Side-chain changes in an antibody Fv modelled against HypC

A leucine on a β-strand of HypC lay where the heavy and light chains of the starting antibody met, with aromatic rings from both against it. Nearby were a loop bearing a tyrosine and an aspartate, and a helix rich in glutamate. The target, hydrogenase expression/formation protein HypC from Thermoprotei, had this sequence: MCWATPALVKSVSSDNLKAIVDYGDGIQREVINAIPDENIQAGDTVLVHAGVIISKIDKNELEEQIEFLEGIFKDFNE

The starting Fv was: VH: QVQLVQSGAEVKKPGASVKVSCKASGYIFTLAYINWVRQAPGQGLEWMGLIDLGHGNTNYAQKLQGRVTMTTDTSTSTAYMELRSLRSDDTAVYYCARRVGFMDLDYWGQGTLVTVSS VL: DIQMTQSPSSLSASVGDRVTITCKASQNIDDYLGWYQQKPGKAPKRLIYSATDLASGVPSRFSGSGSGTEFTLTISNLQPEDFATYYCQQNYDGPITFGQGTKLEIK

A model of the two together, with the target as the first chain:
């Protein structure tokens, strides 16, 4: 299974179609913004799949999802 | 449930190298970074760098560039930190700690004391 | 690099007291701030993430507040096991950086 990657938004292009994100390694990457209606801005937490921002997420929800995924990891057998 | 277990204490002479291991057990989240943090006696915490467990990409503290190498062995779920050209001010407890994405450091190893003395 | 400055450097308090520790960031870090407890000879333990959220298994007498550049860790109803050194840490930008630590001594 491919997982969406959590990322910190560092900046958003003026046309709101691209963003610079950090996955947690301090390296900035350009991604496509597929949720322009959500008004993404620097400091936001997002999920990225295949180079595309697909949703916003709160950090506490991410923490809960990490704990959940760790609990069922064996069931996914990747 | 996740555990990080580090290799034992080391005593080294100036100019030598040290390689500390950090074995992760339990569930390994593929979005995880192993961060290395050291603490000199009586001092605070100093970030040294990180390695991406999934891809092996690294990001080192600028102060340590050229002296540090971080690697992984995915078959054993083990991260390594090698510090070269040791000096007496490298004496510290070296910790590995897990970070999932840009989150904070949720699990820490027990620490490895490295003593550098002439 | 983002500098994290804690105050006070040390403090003494009695069991049952309410204490506060502050942390200042040299620039905006939104809520990308963690709090850690470290007892002698032990690794740091995460208490608070995202400035205000309690980590799993941490007693509710610990709480965090603040955003931007000023943050506070509050310990209510102080217990003997709360004797430790506390660190704040930013994970917003650049290398991860820690405050210098606050040593809490129980009278």
């Amino acid at each position: 299974m491919c997982w969406a990657t959590p990322a910190l938004v560092k900046s958003v292009s003026s046309d709101n179609l691209k963003a610079i994100v950090d996955y947690g390694d301090g390296i900035q990457r350009e991604v496509i913004n597929a949720i322009p209606d959500e008004n993404i801005q620097a400091g936001d937490t997002v999920l990225v799949h295949a180079g595309v921002i697909i949703s916003k997420i709160d950090k506490n929800e991410l923490e809960e999802q990490i704990e959940f995924l760790e609990g069922i990891f064996k069931d996914f057998n990747e | 449930q996740v555990q990080l277990v580090q290799s034992g204490a080391e005593v080294k002479k100036p100019g030598a190298s040290v390689k500390v291991s950090c074995k992760a057990s339990g569930y390994i989240f593929t979005l995880a970074y192993i961060n290395w943090v050291r603490q000199a006696p009586g001092q605070g915490l100093e970030w040294m760098g990180l390695i991406d467990l999934g891809h092996g990409n690294t990001n080192y503290a600028q102060k340590l560039q050229g002296r540090v190498t971080m690697t992984t062995d995915t078959s054993t779920s083990t991260a390594y930190m090698e510090l070269r050209s040791l000096r007496s001010d490298d004496t510290a407890v070296y910790y590995c700690a897990r970070r999932v994405g840009f989150m904070d450091l949720d699990y820490w190893g027990q620490g490895t004391l490295v003593t550098v003395s002439s | 690099d983002i500098q994290m400055t804690q105050s006070p450097s040390s403090l003494s308090a009695s069991v049952g007291d309410r204490v506060t520790i502050t942390c200042k960031a040299s620039q905006n870090i939104d809520d990308y701030l963690g709090w850690y407890q470290q007892k002698p000879g032990k690794a740091p333990k995460r208490l608070i993430y995202s400035a205000t959220d309690l980590a799993s298994g941490v007693p509710s007498r610990f709480s965090g507040s603040g955003s931007g550049t000023e943050f506070t860790l509050t310990i209510s109803n102080l217990q003997p096991e709360d004797f430790a050194t506390y660190y704040c840490q930013q994970n917003y930008d650049g290398p991860i950086t820690f405050g210098q630590g606050t040593k809490l001594e129980i009278k």

All structures and outcomes below were computed, and none was tested at the bench. Each mutant was built on and compared with the parent, the best design up to that point. Antibody residues are marked heavy-chain or light-chain and numbered sequentially along each chain; unmarked residues belong to HypC.

The first mutant combined heavy-chain L50Y in CDR-H2 with light-chain D53E in CDR-L2. The leucine had rested against D25, and the aspartate had grazed N60. The pair was predicted to be very harmful and was discarded. No reliable binding arrangement emerged, so there were no new contacts to interpret, and neither change could be singled out.

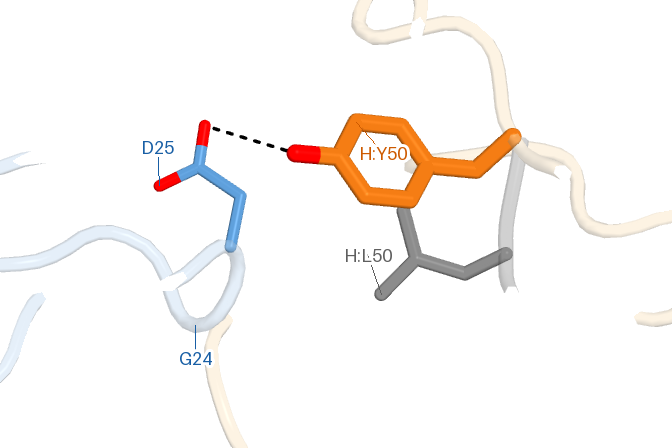
Heavy-chain L50Y beside G24 and D25, with the old side chain in gray, the new one in orange and target residues in blue. In every panel, a dashed line is a polar contact in that particular model; the description keeps to bonds found in a majority of the models.

Light-chain Y49P replaced a framework tyrosine that lay against N60 and E63 on the helix. The change was predicted to be harmless, but offered no advantage over the parent. Proline made no lasting contact, and the salt bridge from light-chain R46 to E63 disappeared, while heavy-chain M103 came to rest on E63. These light-chain contacts therefore seemed dispensable.

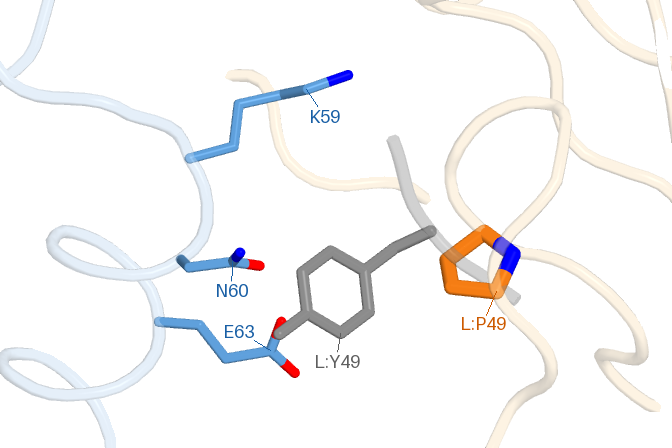
Light-chain Y49P with K59, N60 and E63.

Light-chain Y32L and S50F were made together. The CDR-L1 tyrosine had touched L8, G43 and K59 and hydrogen-bonded to T45 and the G43 backbone, while the CDR-L2 serine had touched K59. The prediction was a harmful effect, and the parent stood. Phenylalanine still met K59, but leucine only brushed L8. Losing the tyrosine's reach and hydrogen bonds was a plausible cause, although the bulkier phenylalanine may have contributed.

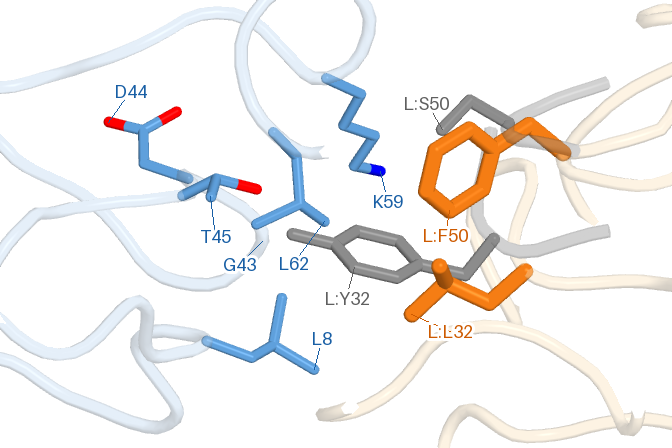
Light-chain Y32L and S50F with L8, G43, T45 and K59.

Another mutant paired light-chain Y32F with D31Y, altering the same tyrosine and the adjacent aspartate, which had formed a salt bridge with K59. This combination was predicted to be harmful and was set aside. The new tyrosine hydrogen-bonded to T45 and leaned on K59, while the phenylalanine kept only L8. Moving the hydroxyl along the loop apparently did not make up for the lost salt bridge and G43 contacts, whose separate costs were unclear.

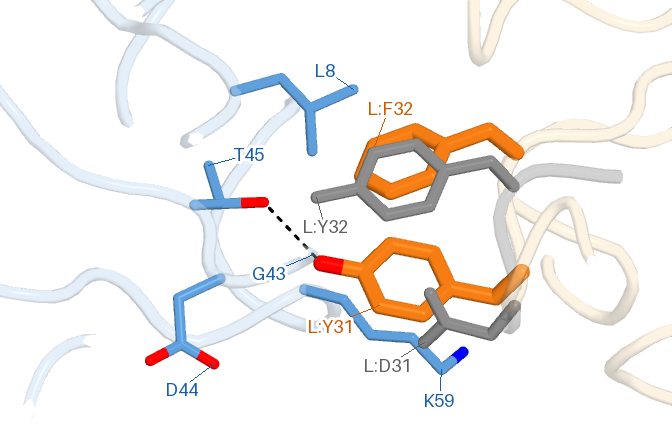
Light-chain D31Y and Y32F with L8, G43, T45 and K59.

In CDR-L3, light-chain Y92W enlarged a residue that lay on L8 and hydrogen-bonded through its backbone to K10. It was predicted to be helpful, and the mutant became the parent. Tryptophan kept those interactions and spread onto K10, A42 and G43. Its broad indole ring probably covered more of this patch, where alanine and glycine leave room for a large partner.

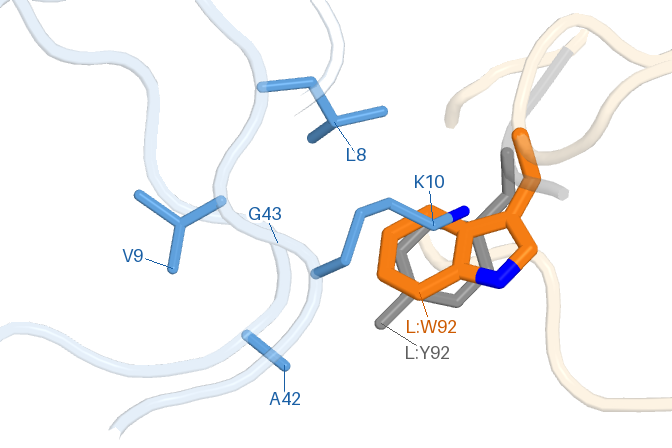
Light-chain Y92W with L8, K10, A42 and G43.

Heavy-chain Y33N and M103L altered a CDR-H1 tyrosine lying on G24 and D25 and a CDR-H3 methionine lying on L62 and E63. Together they were predicted to be harmless, and neither was retained. Asparagine scarcely reached G24, whereas leucine touched K59, L62 and E63, and heavy-chain H55 met Y23. Gains and losses may have cancelled, or neither position may have been very demanding.

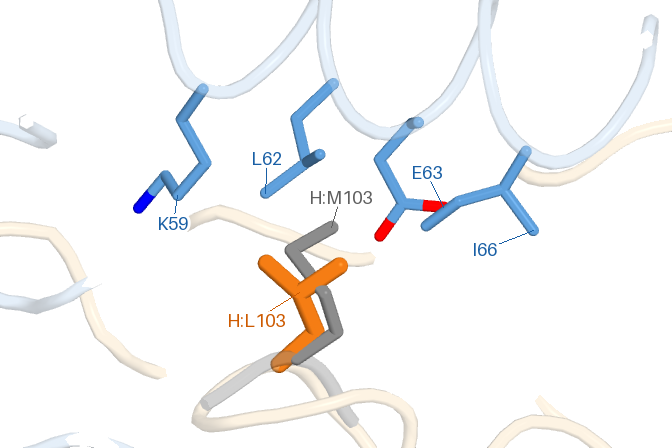
Heavy-chain M103L with K59, L62, E63 and I66.

Heavy-chain G101R in CDR-H3 was accompanied by light-chain D53T. The glycine had only skimmed Y23 and G24, and the aspartate N60. The predicted effect was helpful, and both changes passed into the parent. Arginine hydrogen-bonded to T5 and lay against Y23, while threonine remained in marginal contact with N60. A long side chain with a polar tip could plausibly use the space that glycine left empty, but this mutant did not separate that effect from the removal of a negative charge near the acidic helix.

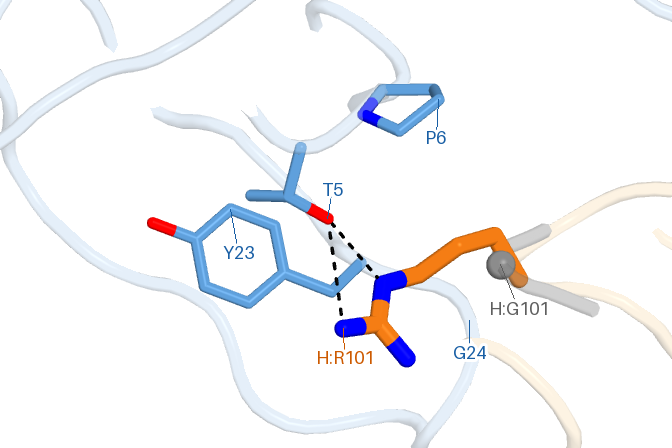
Heavy-chain G101R with T5, P6, Y23 and G24.

Heavy-chain D106R reversed the charge of a CDR-H3 residue that had no persistent target contact. The change was predicted to be harmless and was not adopted. Arginine formed a salt bridge with E67, but heavy-chain R101 lost its hydrogen bond to T5, and heavy-chain F102 its backbone hydrogen bond with Y23. The new ion pair was perhaps too exposed to solvent to add much.

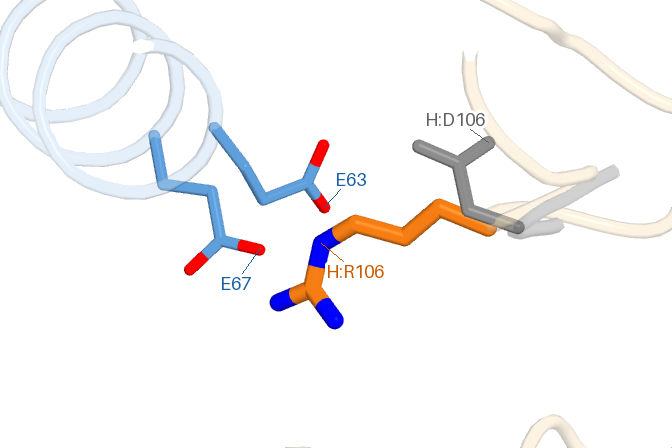
Heavy-chain D106R with E63 and E67.

Light-chain Y32I was then made alone, replacing the tyrosine that in this parent touched L8, G43 and K59 and hydrogen-bonded to the G43 backbone. The prediction was severely harmful, so the tyrosine stayed. Isoleucine reached L8 and K59 but lost G43, and the CDR-H3 hydrogen bonds to T5 and Y23 also went. A branched hydrocarbon evidently could not stand in for a long, flat ring with a polar end.

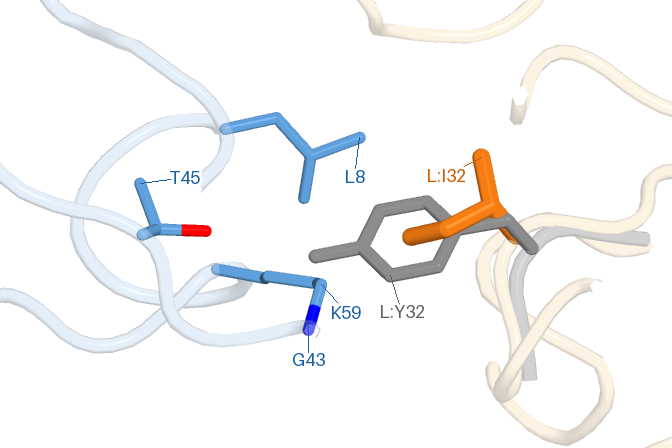
Light-chain Y32I with L8, G43, T45 and K59.

Heavy-chain F102H changed the CDR-H3 ring that sat on P6, A7, L8, T45 and L62, at a residue whose backbone hydrogen-bonded to Y23. This was predicted to be helpful and gave a new parent. Histidine gave up L62 and the backbone bond, but kept the other contacts and hydrogen-bonded to T45; heavy-chain Y33 also regained a hydrogen bond to the Y23 backbone. The likely advantage was a ring that could both cover the strand surface and satisfy the threonine hydroxyl.

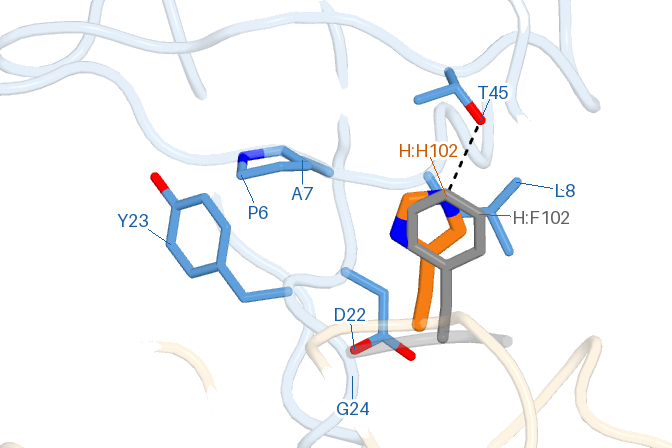
Heavy-chain F102H with P6, A7, L8, Y23 and T45.

In CDR-H2, heavy-chain D52R replaced an aspartate with no stable contact to HypC. A very harmful effect was predicted, and the mutant was rejected. Arginine found no partner either, yet heavy-chain Y33 lost its hold on Y23 and heavy-chain R101 its bond to T5. Direct contacts did not explain this; the added bulk or positive charge may have disturbed the neighbouring antibody loops.

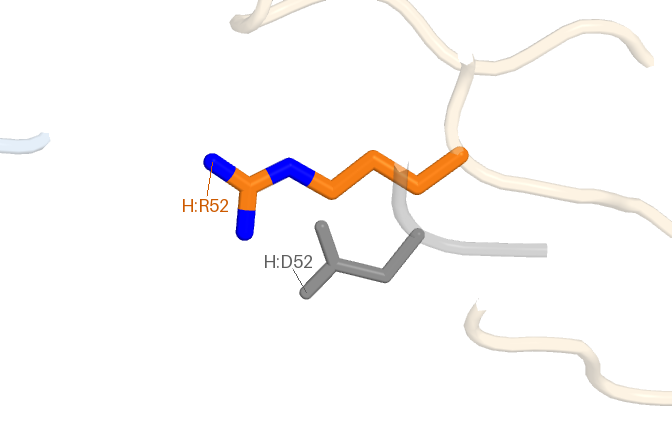
Heavy-chain D52R, with no target residue near enough to be drawn.

Light-chain Y32H put a smaller polar ring in place of the tyrosine that touched L8, G43 and K59 and bonded to the G43 backbone. It was predicted to be harmful and was not kept. Histidine preserved the backbone bond, touched L8 and K59, and hydrogen-bonded to K59, but no longer packed against G43. Every replacement at this position had lost that packing, which suggested that the tyrosine's fit mattered as well as its hydrogen bond.

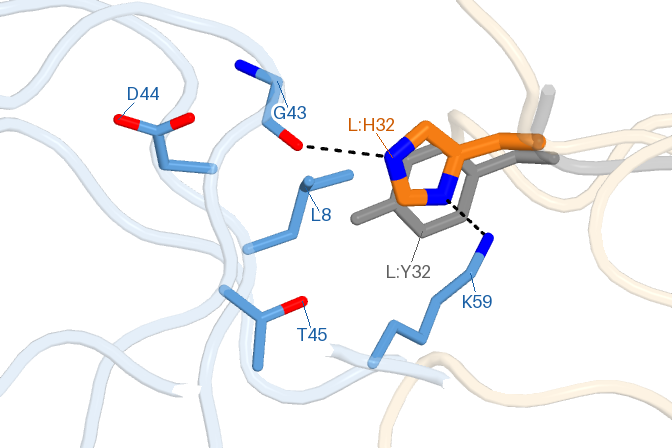
Light-chain Y32H with L8, G43, T45 and K59.

Heavy-chain D52R, at the aspartate without a target partner, was also combined with light-chain G94Y, at a CDR-L3 glycine that grazed D22 and G26. The prediction for the pair was strongly harmful, leaving the parent in place. Tyrosine lay along G24, D25 and G26 and hydrogen-bonded to the G24 backbone, while arginine again made no steady contact. Since the arginine alone had been very damaging, it could account for the result, and the tyrosine's own value remained unknown.

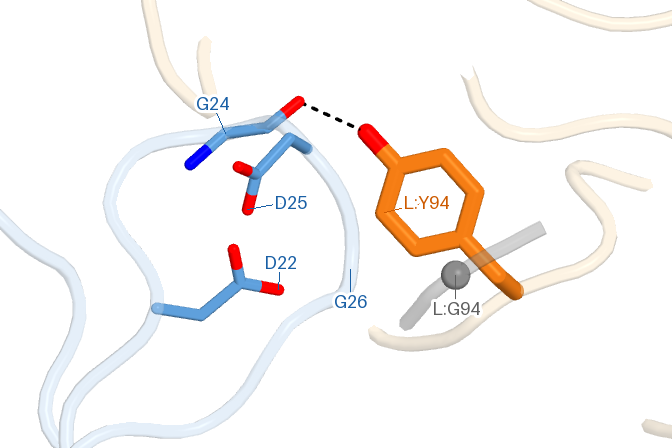
Light-chain G94Y with D22, G24, D25 and G26.

Heavy-chain D106R was repeated in the current parent, where the aspartate sat near the like charges of E63 and E70. Once more it was predicted to be harmless and was left out. Arginine formed salt bridges with E63 and E67, while heavy-chain Y27 lost L69 and heavy-chain Y33 its bond to Y23. As before, better charge pairing with the helix came with losses elsewhere, which may have offset it.

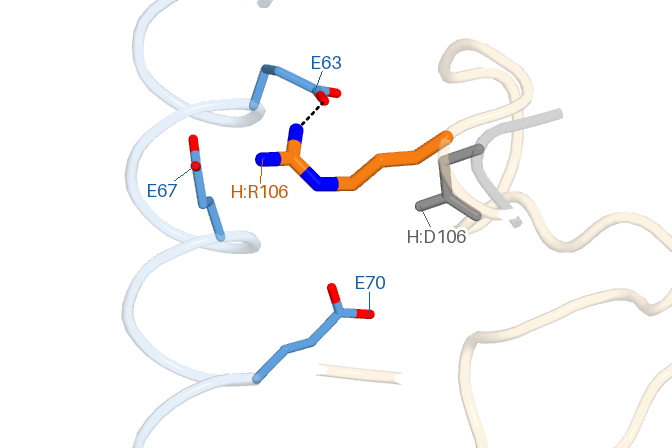
Heavy-chain D106R with E63, E67 and E70.

Heavy-chain R101V shortened the residue that hydrogen-bonded to T5 and lay on P6 and Y23. The change was predicted to be harmful, and arginine was retained. Valine touched only P6, and the neighbouring heavy-chain H102 lost its own contact with that proline. This supported the inference that arginine's length and polar tip had contributed to the earlier paired improvement.

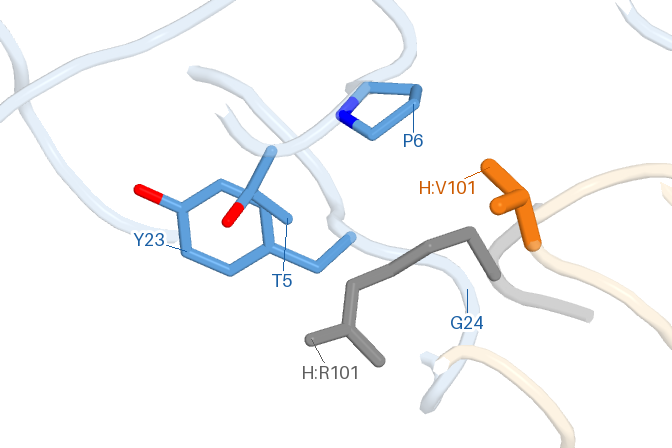
Heavy-chain R101V with T5, P6, Y23 and G24.

Light-chain D30A trimmed a CDR-L1 aspartate that just reached G43. The prediction was harmless, with no reason to replace the parent. Alanine made no lasting contact and the rest of the interface was unchanged, as expected of a peripheral position.

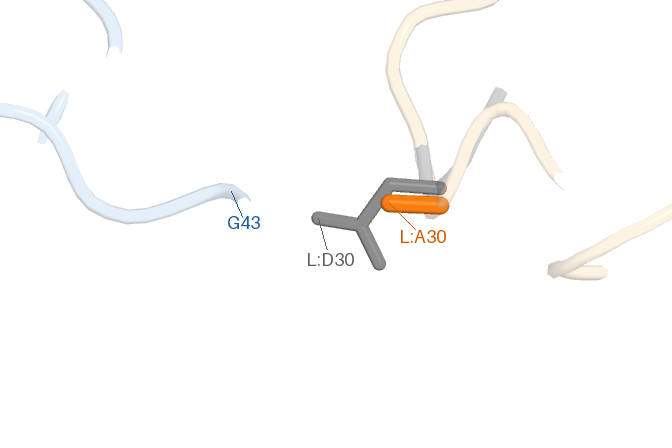
Light-chain D30A with G43.

Heavy-chain L31I exchanged the CDR-H1 leucine lying on W3 and P6 for its isomer. This too was predicted to be harmless and was not carried forward. Isoleucine kept P6 and lost W3, suggesting that the exact shape of this hydrophobic side chain mattered little.

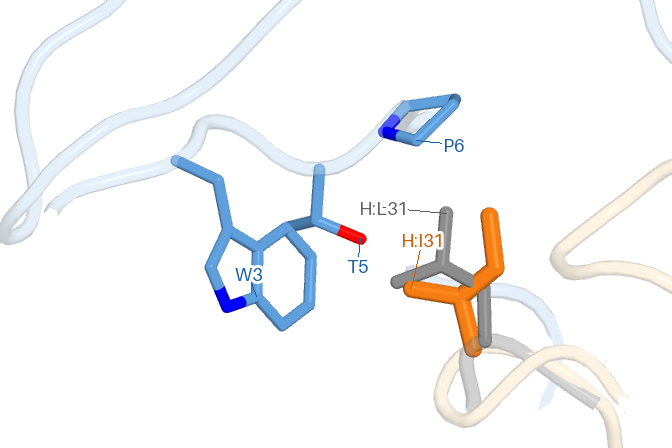
Heavy-chain L31I with W3, T5 and P6.

The best design overall carried heavy-chain G101R and F102H and light-chain D53T and Y92W. It was predicted to be far better than the start, with a confidently modelled interface. Its sequence was: VH: QVQLVQSGAEVKKPGASVKVSCKASGYIFTLAYINWVRQAPGQGLEWMGLIDLGHGNTNYAQKLQGRVTMTTDTSTSTAYMELRSLRSDDTAVYYCARRVRHMDLDYWGQGTLVTVSS VL: DIQMTQSPSSLSASVGDRVTITCKASQNIDDYLGWYQQKPGKAPKRLIYSATTLASGVPSRFSGSGSGTEFTLTISNLQPEDFATYYCQQNWDGPITFGQGTKLEIK

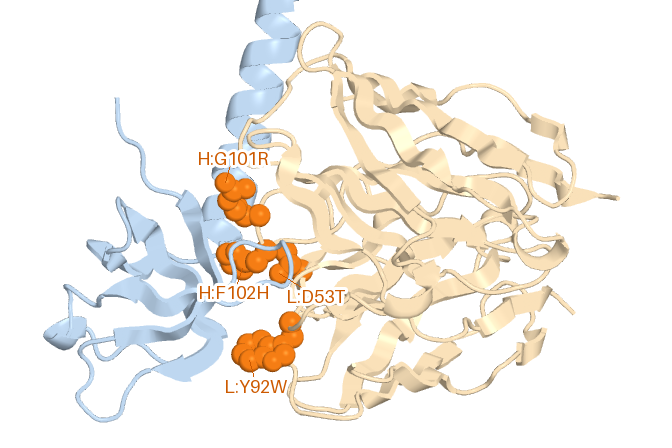
The final complex, with HypC in pale blue, the Fv in pale orange and side chains that differ from the start as orange spheres.

Taken together, the predictions favored covering the surface around L8 with rings suited to each spot: tyrosine at light-chain 32 against G43, tryptophan at light-chain 92 over K10 and A42, and histidine at heavy-chain 102 with a hydrogen bond to T45. At heavy-chain 101 they favored a long, hydrogen-bonding side chain reaching T5 and Y23. Salt bridges from heavy-chain R98 to E70, light-chain D31 to K59 and light-chain D93 to K10 remained in the final model, though none was tested alone.

Extra charge pairing with the helix from heavy-chain 106 brought no predicted gain, and the changes at light-chain 30 and 49 and heavy-chain 31 were tolerated. The predictions argued against replacing light-chain Y32, shortening heavy-chain R101 to valine, combining heavy-chain L50Y with light-chain D53E, or placing arginine at heavy-chain 52, a position that mattered without steadily touching the target.